# Sixteen mutants of an antibody Fv against Synaptotagmin-like protein 2

The target is the C2 domain of mouse Synaptotagmin-like protein 2.

Target sequence: NRGEMKLALQYVPEPSPGKKLPTTGEVHIWVKECLDLPLLRGSHLNSFVKCTILPDTSRKSRQKTRAVGKTTNPVFNHTMVYDGFRPEDLMEACVELTVWDHYKLTNQFLGGLRIGFGTGKSYGTEVDWM

Starting antibody, heavy and light variable domains: VH: EVQLEQSGAELMKPGASVKISCKATGYTVVDNELEWIKQRPGHSLEWIGEIFSLFGRIYYNEKVKGKVTFTADASSNTAYMQLSSLTSEDSAVYYCARETDGLGYWGQGTTLTVSS VL: DIELTQSPATLSVTPGDSVSLSCRASQSVDNYLHWYQQKSHESPRLLIKYADELESGIPSRFSGSGSGTDFTLSINSVETEDFGVYFCQQDGGSPWTFGGGTKLDIK

Backbone model:
Amino acid sequence: NRGEMKLALQYVPEPSPGKKLPTTGEVHIWVKECLDLPLLRGSHLNSFVKCTILPDTSRKSRQKTRAVGKTTNPVFNHTMVYDGFRPEDLMEACVELTVWDHYKLTNQFLGGLRIGFGTGKSYGTEVDWM
Amino acid sequence: EVQLEQSGAELMKPGASVKISCKATGYTVVDNELEWIKQRPGHSLEWIGEIFSLFGRIYYNEKVKGKVTFTADASSNTAYMQLSSLTSEDSAVYYCARETDGLGYWGQGTTLTVSS
Amino acid sequence: DIELTQSPATLSVTPGDSVSLSCRASQSVDNYLHWYQQKSHESPRLLIKYADELESGIPSRFSGSGSGTDFTLSINSVETEDFGVYFCQQDGGSPWTFGGGTKLDIK
Repeated sequence: NRGEMKLALQYVPEPSPGKKLPTTGEVHIWVKECLDLPLLRGSHLNSFVKCTILPDTSRKSRQKTRAVGKTTNPVFNHTMVYDGFRPEDLMEACVELTVWDHYKLTNQFLGGLRIGFGTGKSYGTEVDWM
Repeated sequence: EVQLEQSGAELMKPGASVKISCKATGYTVVDNELEWIKQRPGHSLEWIGEIFSLFGRIYYNEKVKGKVTFTADASSNTAYMQLSSLTSEDSAVYYCARETDGLGYWGQGTTLTVSS
Repeated sequence: DIELTQSPATLSVTPGDSVSLSCRASQSVDNYLHWYQQKSHESPRLLIKYADELESGIPSRFSGSGSGTDFTLSINSVETEDFGVYFCQQDGGSPWTFGGGTKLDIK
């Protein structure tokens, strides 16, 4: 048990001028906050979140939040946006979020989760941390 | 100080398999993302894929699926890349590299020569 | 795959010259573009990250600019140790890809 992450996922269709069929839209991932992150060094964390969407249907392979220091309950309030998604791509898409502690010249993994868009999993509920 | 030390050059016959190692010092390899890169003479660099062992994330470039297998061993702090069914197209220098913000740390490279 | 096209393929200069190397992406990669130097028989060395951020330990004569699809690496007053091959690399889309390289030679 490595804490919790509060987040929301949304697919935003893009209107296509002169076309009746949707072409592509955006996947929005709002990373609100983490709660009760582990303290591995006995001091406050300087944590940030990385996001990747699988498979390689995104034009932005990796995105990350700013680091938030001196808390095990960071508030990021950051939205990652991936464009170029067709609605049918969502059934095969999987959002990967990992949380890191930035310390000196290195980053230390704190935990992460995977959410499939087509799985129906809720945000802030039981998700396998690894 | 972060260092990546790779195994030595390999001379192999077509159809064989080879396993290239990448030993990390200065950090724990299974707790971090590690990239594998191929460079053939006269060609640009080609990203083979990534392993993040602790999180169970392994990505292979679609061009190498079925050819390549990544593993890592926590007790030896070593990552491995296995190439199977070798052909002359597999002759190259192979690098492991650590991604933080860009590929800031590289192994010294392992030259693989596949010839009959 | 996102193609990165580097130009020129080879650039011959005299030490002291200032140069610009181009990298063009086939699709936008925002600022997820990095530059590397590779000298003969060596591993690549990270120079510039996120289009314009100088990596720690890299001389200030190196700089980067651009976003989206058009990127430039500039070397102000080339020194003899700067000769080698320069690659751009994107990690804004999967798979990660590298440019074909620009070889910087002594004139």

Every structure and every change in binding described here was computed by a model from predicted interfaces, and none was measured.

## H:F55Y

H: marks the antibody's heavy chain and L: its light chain, each numbered sequentially from its first residue. The first mutation changed H:Phe55, in CDR-H2. Its ring packed against the target's Glu96, Thr98, Phe109, Gly112, Leu113, Arg114 and Met130, and its backbone hydrogen-bonded to Arg114.

With H:F55Y in place, predicted binding fell, and the starting design stayed the running best. The model could not place the mutant reliably, so its new contacts are unknown. One possible reason is that tyrosine's added hydroxyl suited this largely buried, greasy contact poorly.

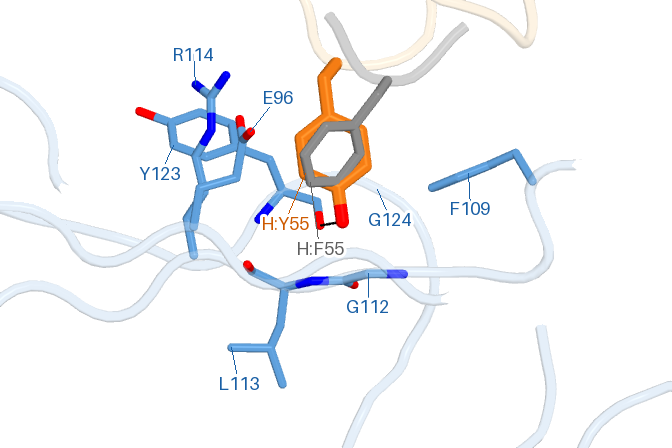
H:F55Y is shown with the old side chain in gray, the new one in orange and target residues including Glu96, Phe109, Leu113 and Arg114 in blue. Only one of the repeated predictions is pictured each time, with dashes for its possible hydrogen bonds; some don't hold up in repeat predictions, and the text doesn't count them.

## H:F52Y with L:W96F

This mutant carried two mutations. H:Phe52, in CDR-H2, packed on the target's Trp100 and Phe109. L:Trp96, in CDR-L3, hydrogen-bonded to Ser61 and packed on Arg62.

Under H:F52Y and L:W96F together, the interface with the target was predicted to become weaker, and the running best was unchanged. Again there was no dependable placement to read. The contacts don't explain the loss, and the pair can't show which mutation caused it.

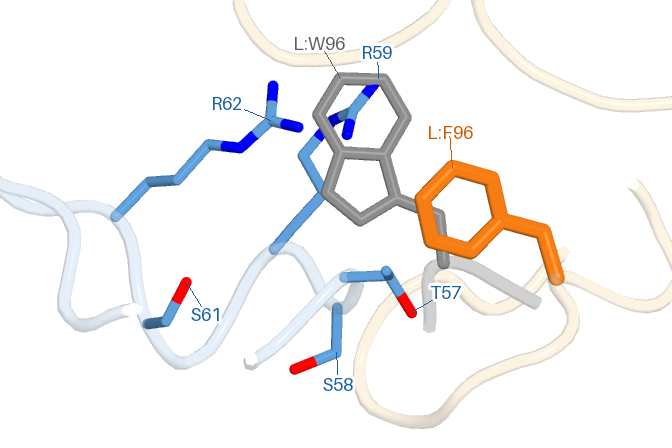
L:W96F is shown beside the target's Thr57, Ser58, Arg59, Ser61 and Arg62.

## H:F52V

The next mutation returned to H:Phe52, still packed on the target's Trp100 and Phe109, and replaced it with valine.

H:F52V probably impaired binding, by a large margin in the model, so the starting design was kept. The mutant's pose was too uncertain to list contacts. Valine is smaller and has no aromatic ring, so it probably could not replace the packing against two aromatic target residues.

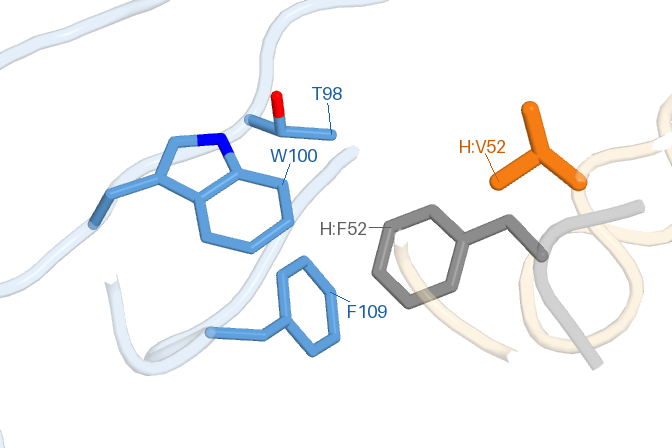
H:F52V is shown beside the target's Thr98, Trp100 and Phe109.

## H:D31H with H:T100D

Two heavy-chain positions changed together. H:Asp31, in CDR-H1, made only slight contact with the target's Trp100 and Phe109. H:Thr100, in CDR-H3, had no steady partner on the target.

With H:D31H and H:T100D in place, predicted binding rose, and this mutant became the running best. H:His31 now packed on Phe109, while H:Asp100 formed a salt bridge with Lys50 and hydrogen-bonded to Asn107. The whole antibody also shifted: H:Glu33 lost its salt bridge with Lys50, H:Phe52 left Trp100 and Phe109, and H:Asn32 took up packing on Trp100. Placing a negative charge beside a lysine is a likely contributor, though the pair does not separate the two mutations.

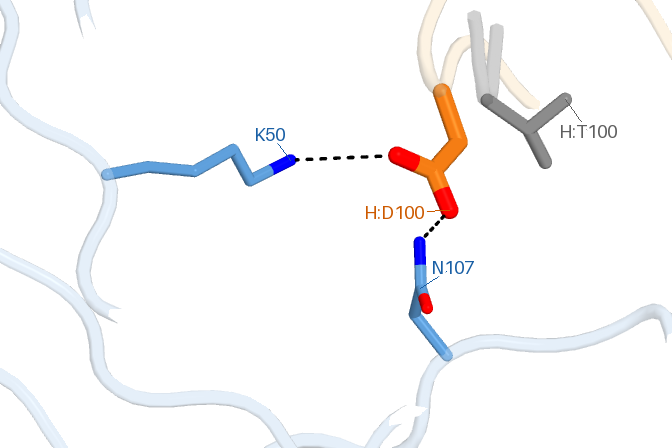
H:T100D is shown beside the target's Lys50 and Asn107.

## H:F52Y

In the shifted pose, H:Phe52 only grazed the target's Glu96 and Thr98. Here it became tyrosine without any partner mutation.

Under H:F52Y, the interface with the target was predicted to become stronger, and the mutant became the running best. H:Tyr52 still made only light contact, now reaching Trp100 as well, and H:Asp101 gained a salt bridge with Arg62. That new charge pairing may account for the gain more than the tyrosine's own contacts do.

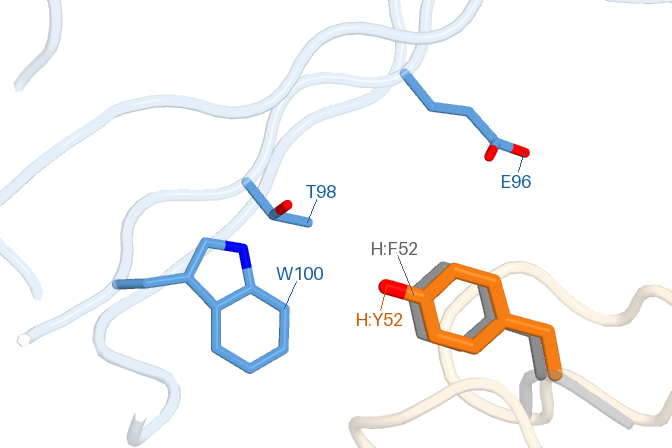
H:F52Y is shown beside the target's Glu96, Thr98 and Trp100.

## H:N32S with H:L54F

H:Asn32, in CDR-H1, packed on the target's Trp100, and H:Leu54, in CDR-H2, packed on Phe109. This mutant shortened the first and enlarged the second.

H:N32S and H:L54F together probably made no difference to binding, so the running best stood. H:Ser32 now only brushed Trp100, while H:Phe54 packed on Phe109 and also Gly112. H:Asp100 lost its packing on Asn107. Contact lost from the smaller residue may have been offset by the larger one, but the two effects were not tested apart.

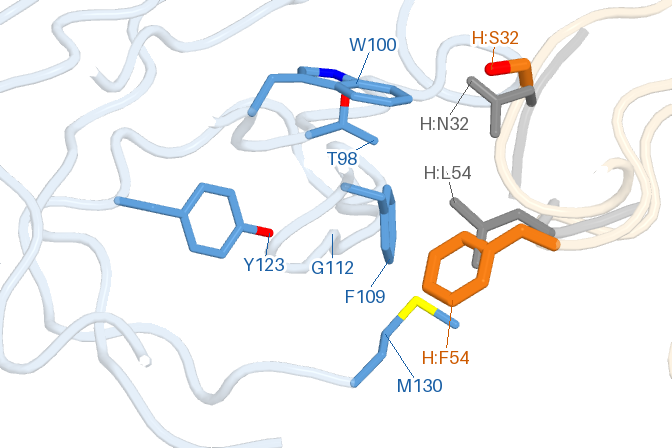
H:L54F and H:N32S are shown beside target residues including Trp100, Phe109, Gly112 and Met130.

## H:D100T

This mutation put threonine back at H:100, in CDR-H3, where the aspartate held a salt bridge with the target's Lys50 and both hydrogen-bonded to and packed on Asn107.

With H:D100T in place, predicted binding fell sharply, and the running best kept its aspartate. The model gave no trustworthy pose for the mutant. Threonine carries no charge, so it could not have kept the salt bridge with Lys50. Tested alone, this mutation showed that the aspartate mattered in this version of the design.

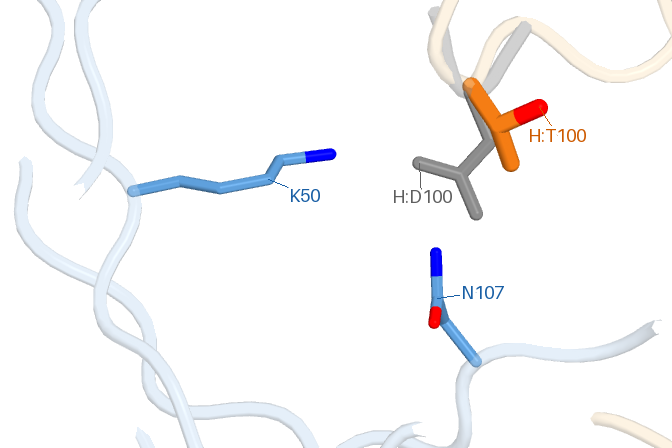
H:D100T is laid onto the earlier design's pose, beside the target's Lys50 and Asn107.

## L:S56F

L:Ser56, in CDR-L2, packed on the target's Leu105 at the edge of the interface. The mutation swapped it for a much larger, nonpolar side chain.

Under L:S56F, the interface with the target was predicted to become neither stronger nor weaker, and the running best was retained. L:Phe56 packed on Leu105 just as the serine had, and H:Asp100 lost its packing on Asn107. The extra bulk apparently found no additional partner.

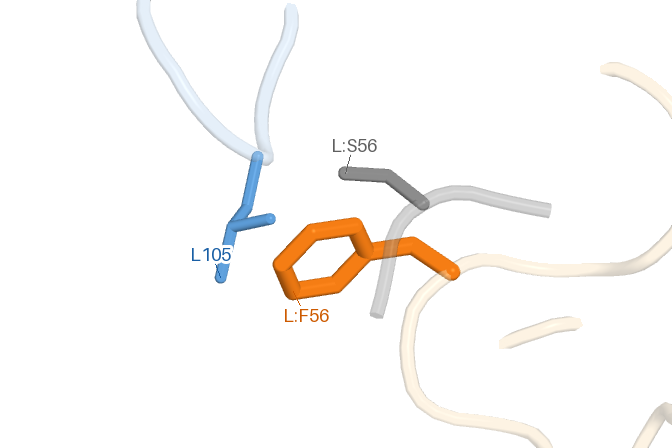
L:S56F is shown beside the target's Leu105.

## H:L54I

H:Leu54, in CDR-H2, packed on the target's Phe109. Isoleucine has the same size and greasy character, with its branch in a different place.

H:L54I probably made no difference to binding, and the running best did not change. H:Ile54 kept the packing on Phe109 and added Met130. Two side chains this alike would be expected to behave similarly.

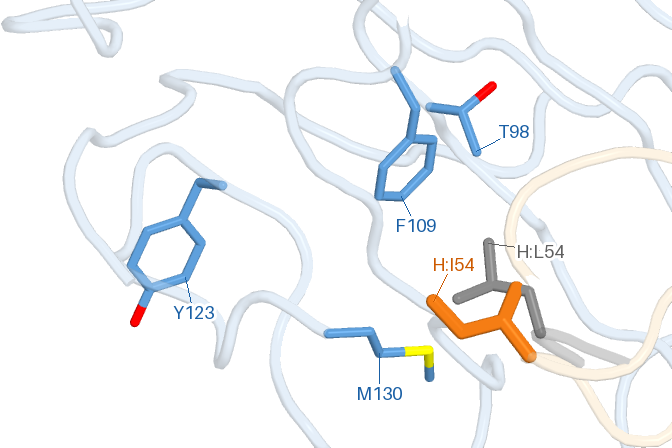
H:L54I is shown beside the target's Thr98, Phe109, Tyr123 and Met130.

## H:F55H

H:Phe55 was tested again, this time as histidine. In the running best it packed on the target's Glu96, Thr98, Leu113 and Arg114, with its backbone hydrogen-bonded to Arg114.

With H:F55H in place, predicted binding fell heavily, and the phenylalanine was kept. H:His55 held on to Glu96, Arg114 and the backbone hydrogen bond, and it touched Met130, but it lost Thr98 and Leu113. H:Arg57 also lost its packing on Glu96. Histidine's more polar ring is probably a poor substitute on this partly greasy surface.

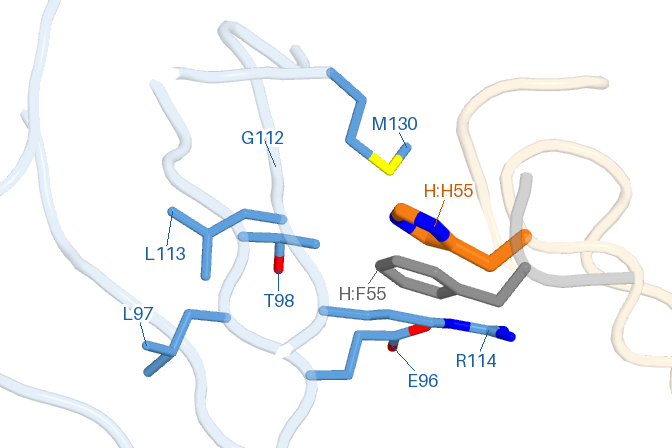
H:F55H is shown beside target residues including Glu96, Thr98, Leu113, Arg114 and Met130.

## L:S28D with L:Y32R

Both mutations fell in CDR-L1. L:Ser28 made slight contact with the target's Lys60, and L:Tyr32 packed on Arg59 and Lys60.

Under L:S28D and L:Y32R together, the interface with the target was predicted to become weaker, and the running best was kept. L:Asp28 still only grazed Lys60. L:Arg32 gave up the packing and hydrogen-bonded to the backbone of Arg59, while H:Glu35 lost its salt bridge with that same arginine. Adding positive charge beside Arg59 and Lys60 probably hurt, though the pair leaves some doubt.

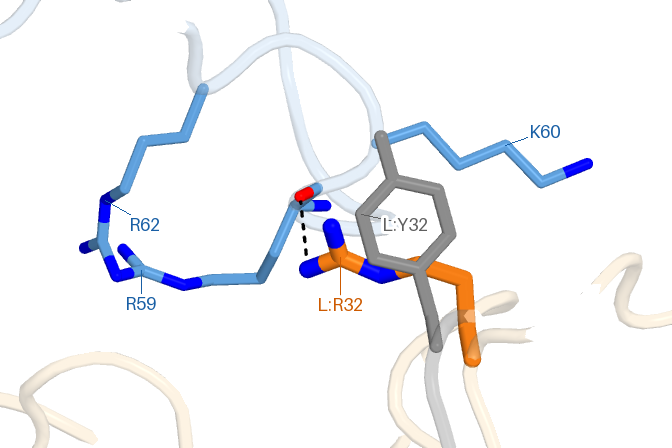
L:Y32R is shown beside the target's Arg59, Lys60 and Arg62.

## L:G92D with L:W96E

Two CDR-L3 positions became acidic. L:Gly92 lay lightly against the target's Ser58 and Lys60. L:Trp96 packed on Arg59 and hydrogen-bonded to the backbone of Thr57.

L:G92D and L:W96E together probably impaired binding, leaving the running best as it was. L:Asp92 did form a salt bridge with Arg59, but H:Glu35 and H:Glu50 both lost theirs with it, and L:Glu96 barely met Arg62. The new acid seems to have replaced existing charge pairs instead of adding to them.

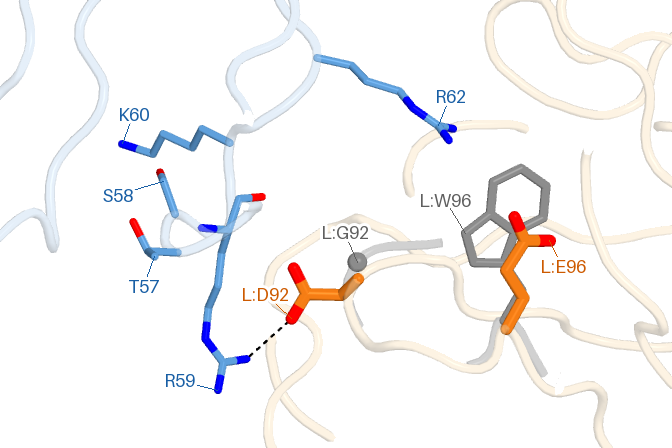
L:G92D and L:W96E are shown beside the target's Thr57, Ser58, Arg59, Lys60 and Arg62.

## L:W96F

L:Trp96, packed on the target's Arg59 and hydrogen-bonded to the backbone of Thr57, was now changed to phenylalanine by itself.

With L:W96F in place, predicted binding rose, and the mutant became the running best. L:Phe96 kept the packing on Arg59 but lost the hydrogen bond. The listed contacts show only that loss, so they don't explain the gain.

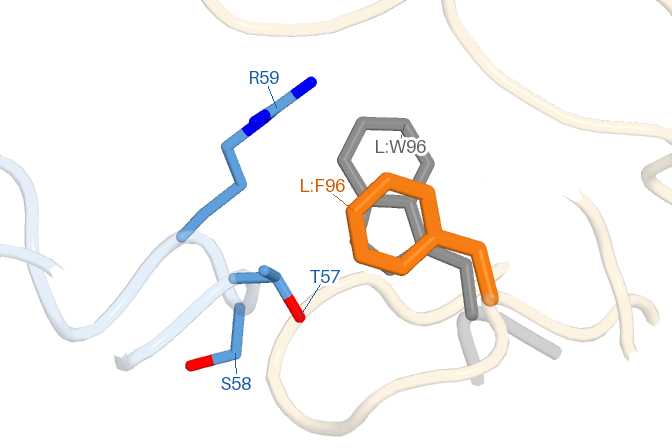
L:W96F is shown beside the target's Thr57, Ser58 and Arg59.

## H:Y59T

H:Tyr59, in CDR-H2, packed on the target's Thr57. Threonine is much smaller and has no ring.

Under H:Y59T, the interface with the target was predicted to become neither stronger nor weaker, so the running best remained. H:Thr59 barely met Thr57, and H:Arg57 lost its packing on Glu96, while L:Phe96 gained packing on Ser58. The tyrosine's contact was probably a minor one.

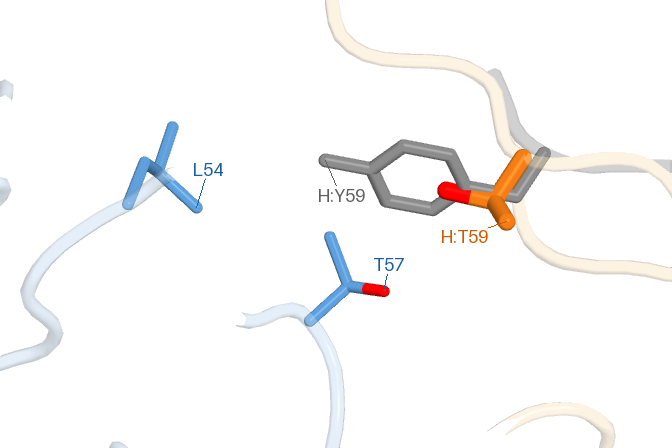
H:Y59T is shown beside the target's Leu54 and Thr57.

## H:E33W

H:Glu33, in CDR-H1, formed a salt bridge with the target's Arg62. The mutation replaced its charge with a large aromatic ring.

H:E33W probably impaired binding, and by a wide margin, so the glutamate stayed in the running best. H:Trp33 only skimmed Arg59 and Arg62, although H:Leu54 gained packing on Met130. Losing a negative charge that faced an arginine is the likely reason.

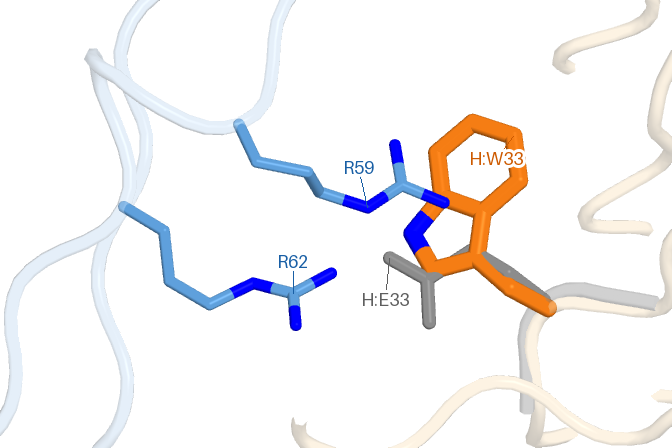
H:E33W is shown beside the target's Arg59 and Arg62.

## H:D101P

H:Asp101, in CDR-H3, made salt bridges with the target's Arg62 and Lys64. Proline cannot carry that charge.

With H:D101P in place, predicted binding fell far, and the running best was unchanged. H:Pro101 scarcely touched Lys64. The damage spread: H:Asp100 lost its salt bridge with Lys50, and hydrogen bonds from H:Gly26 to Gln108 and from H:Arg98 to the backbone of Asn107 disappeared. The loss of negative charge between two basic residues probably mattered most.

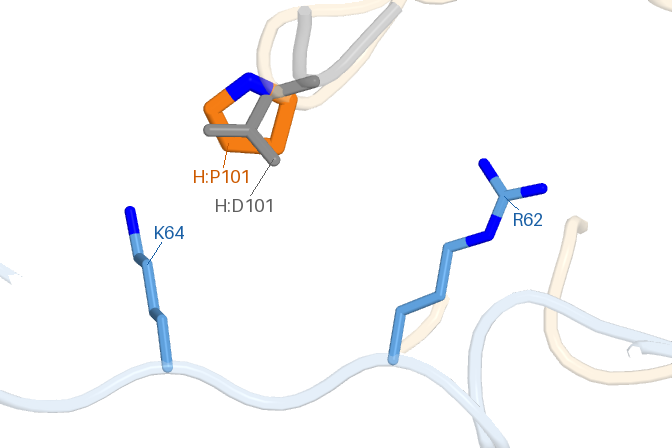
H:D101P is shown beside the target's Arg62 and Lys64.

## The final design

The best design overall was the L:W96F mutant, which also carried H:D31H, H:T100D and H:F52Y. Its binding was predicted to be far stronger than the starting antibody's.

Final antibody, heavy and light variable domains: VH: EVQLEQSGAELMKPGASVKISCKATGYTVVHNELEWIKQRPGHSLEWIGEIYSLFGRIYYNEKVKGKVTFTADASSNTAYMQLSSLTSEDSAVYYCAREDDGLGYWGQGTTLTVSS VL: DIELTQSPATLSVTPGDSVSLSCRASQSVDNYLHWYQQKSHESPRLLIKYADELESGIPSRFSGSGSGTDFTLSINSVETEDFGVYFCQQDGGSPFTFGGGTKLDIK

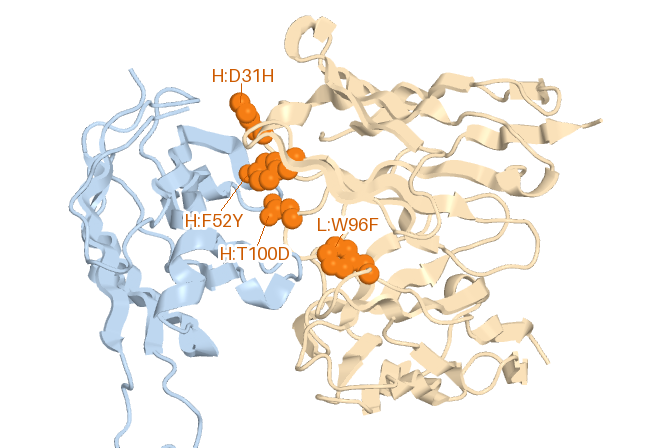
The whole final complex is shown with the target in pale blue, the antibody in pale orange and the side chains that differ from the start as orange spheres.

## What this target wants from a binder

The predictions favor acidic side chains facing the target's basic patch of Lys50, Arg59, Arg62 and Lys64. H:Glu33, H:Asp100 and H:Asp101 each looked important, since replacing any one of them with a neutral residue brought a large predicted loss. H:Glu35, H:Glu50 and H:Glu99 also paired with this patch, but were never mutated. More acid was not automatically better: L:G92D, tested with L:W96E, came with the loss of existing salt bridges.

Beside that patch, the predictions favor phenylalanine at H:55, against Thr98, Leu113, Arg114 and their neighbors. Both tyrosine and histidine did worse there. H:54 accepted isoleucine, and also phenylalanine alongside H:N32S, with little change.

An aromatic residue is the safer choice at H:52, where valine did badly in the original pose. Tyrosine helped only once the antibody had shifted, after failing earlier in a pair. L:W96F followed the same course, a reminder that a mutation's value depends on the pose around it. H:59 and L:56 looked tolerant.

The changes to avoid are neutral replacements for the key acids, polar rings at H:55 and, less certainly, positive charge near Arg59 and Lys60.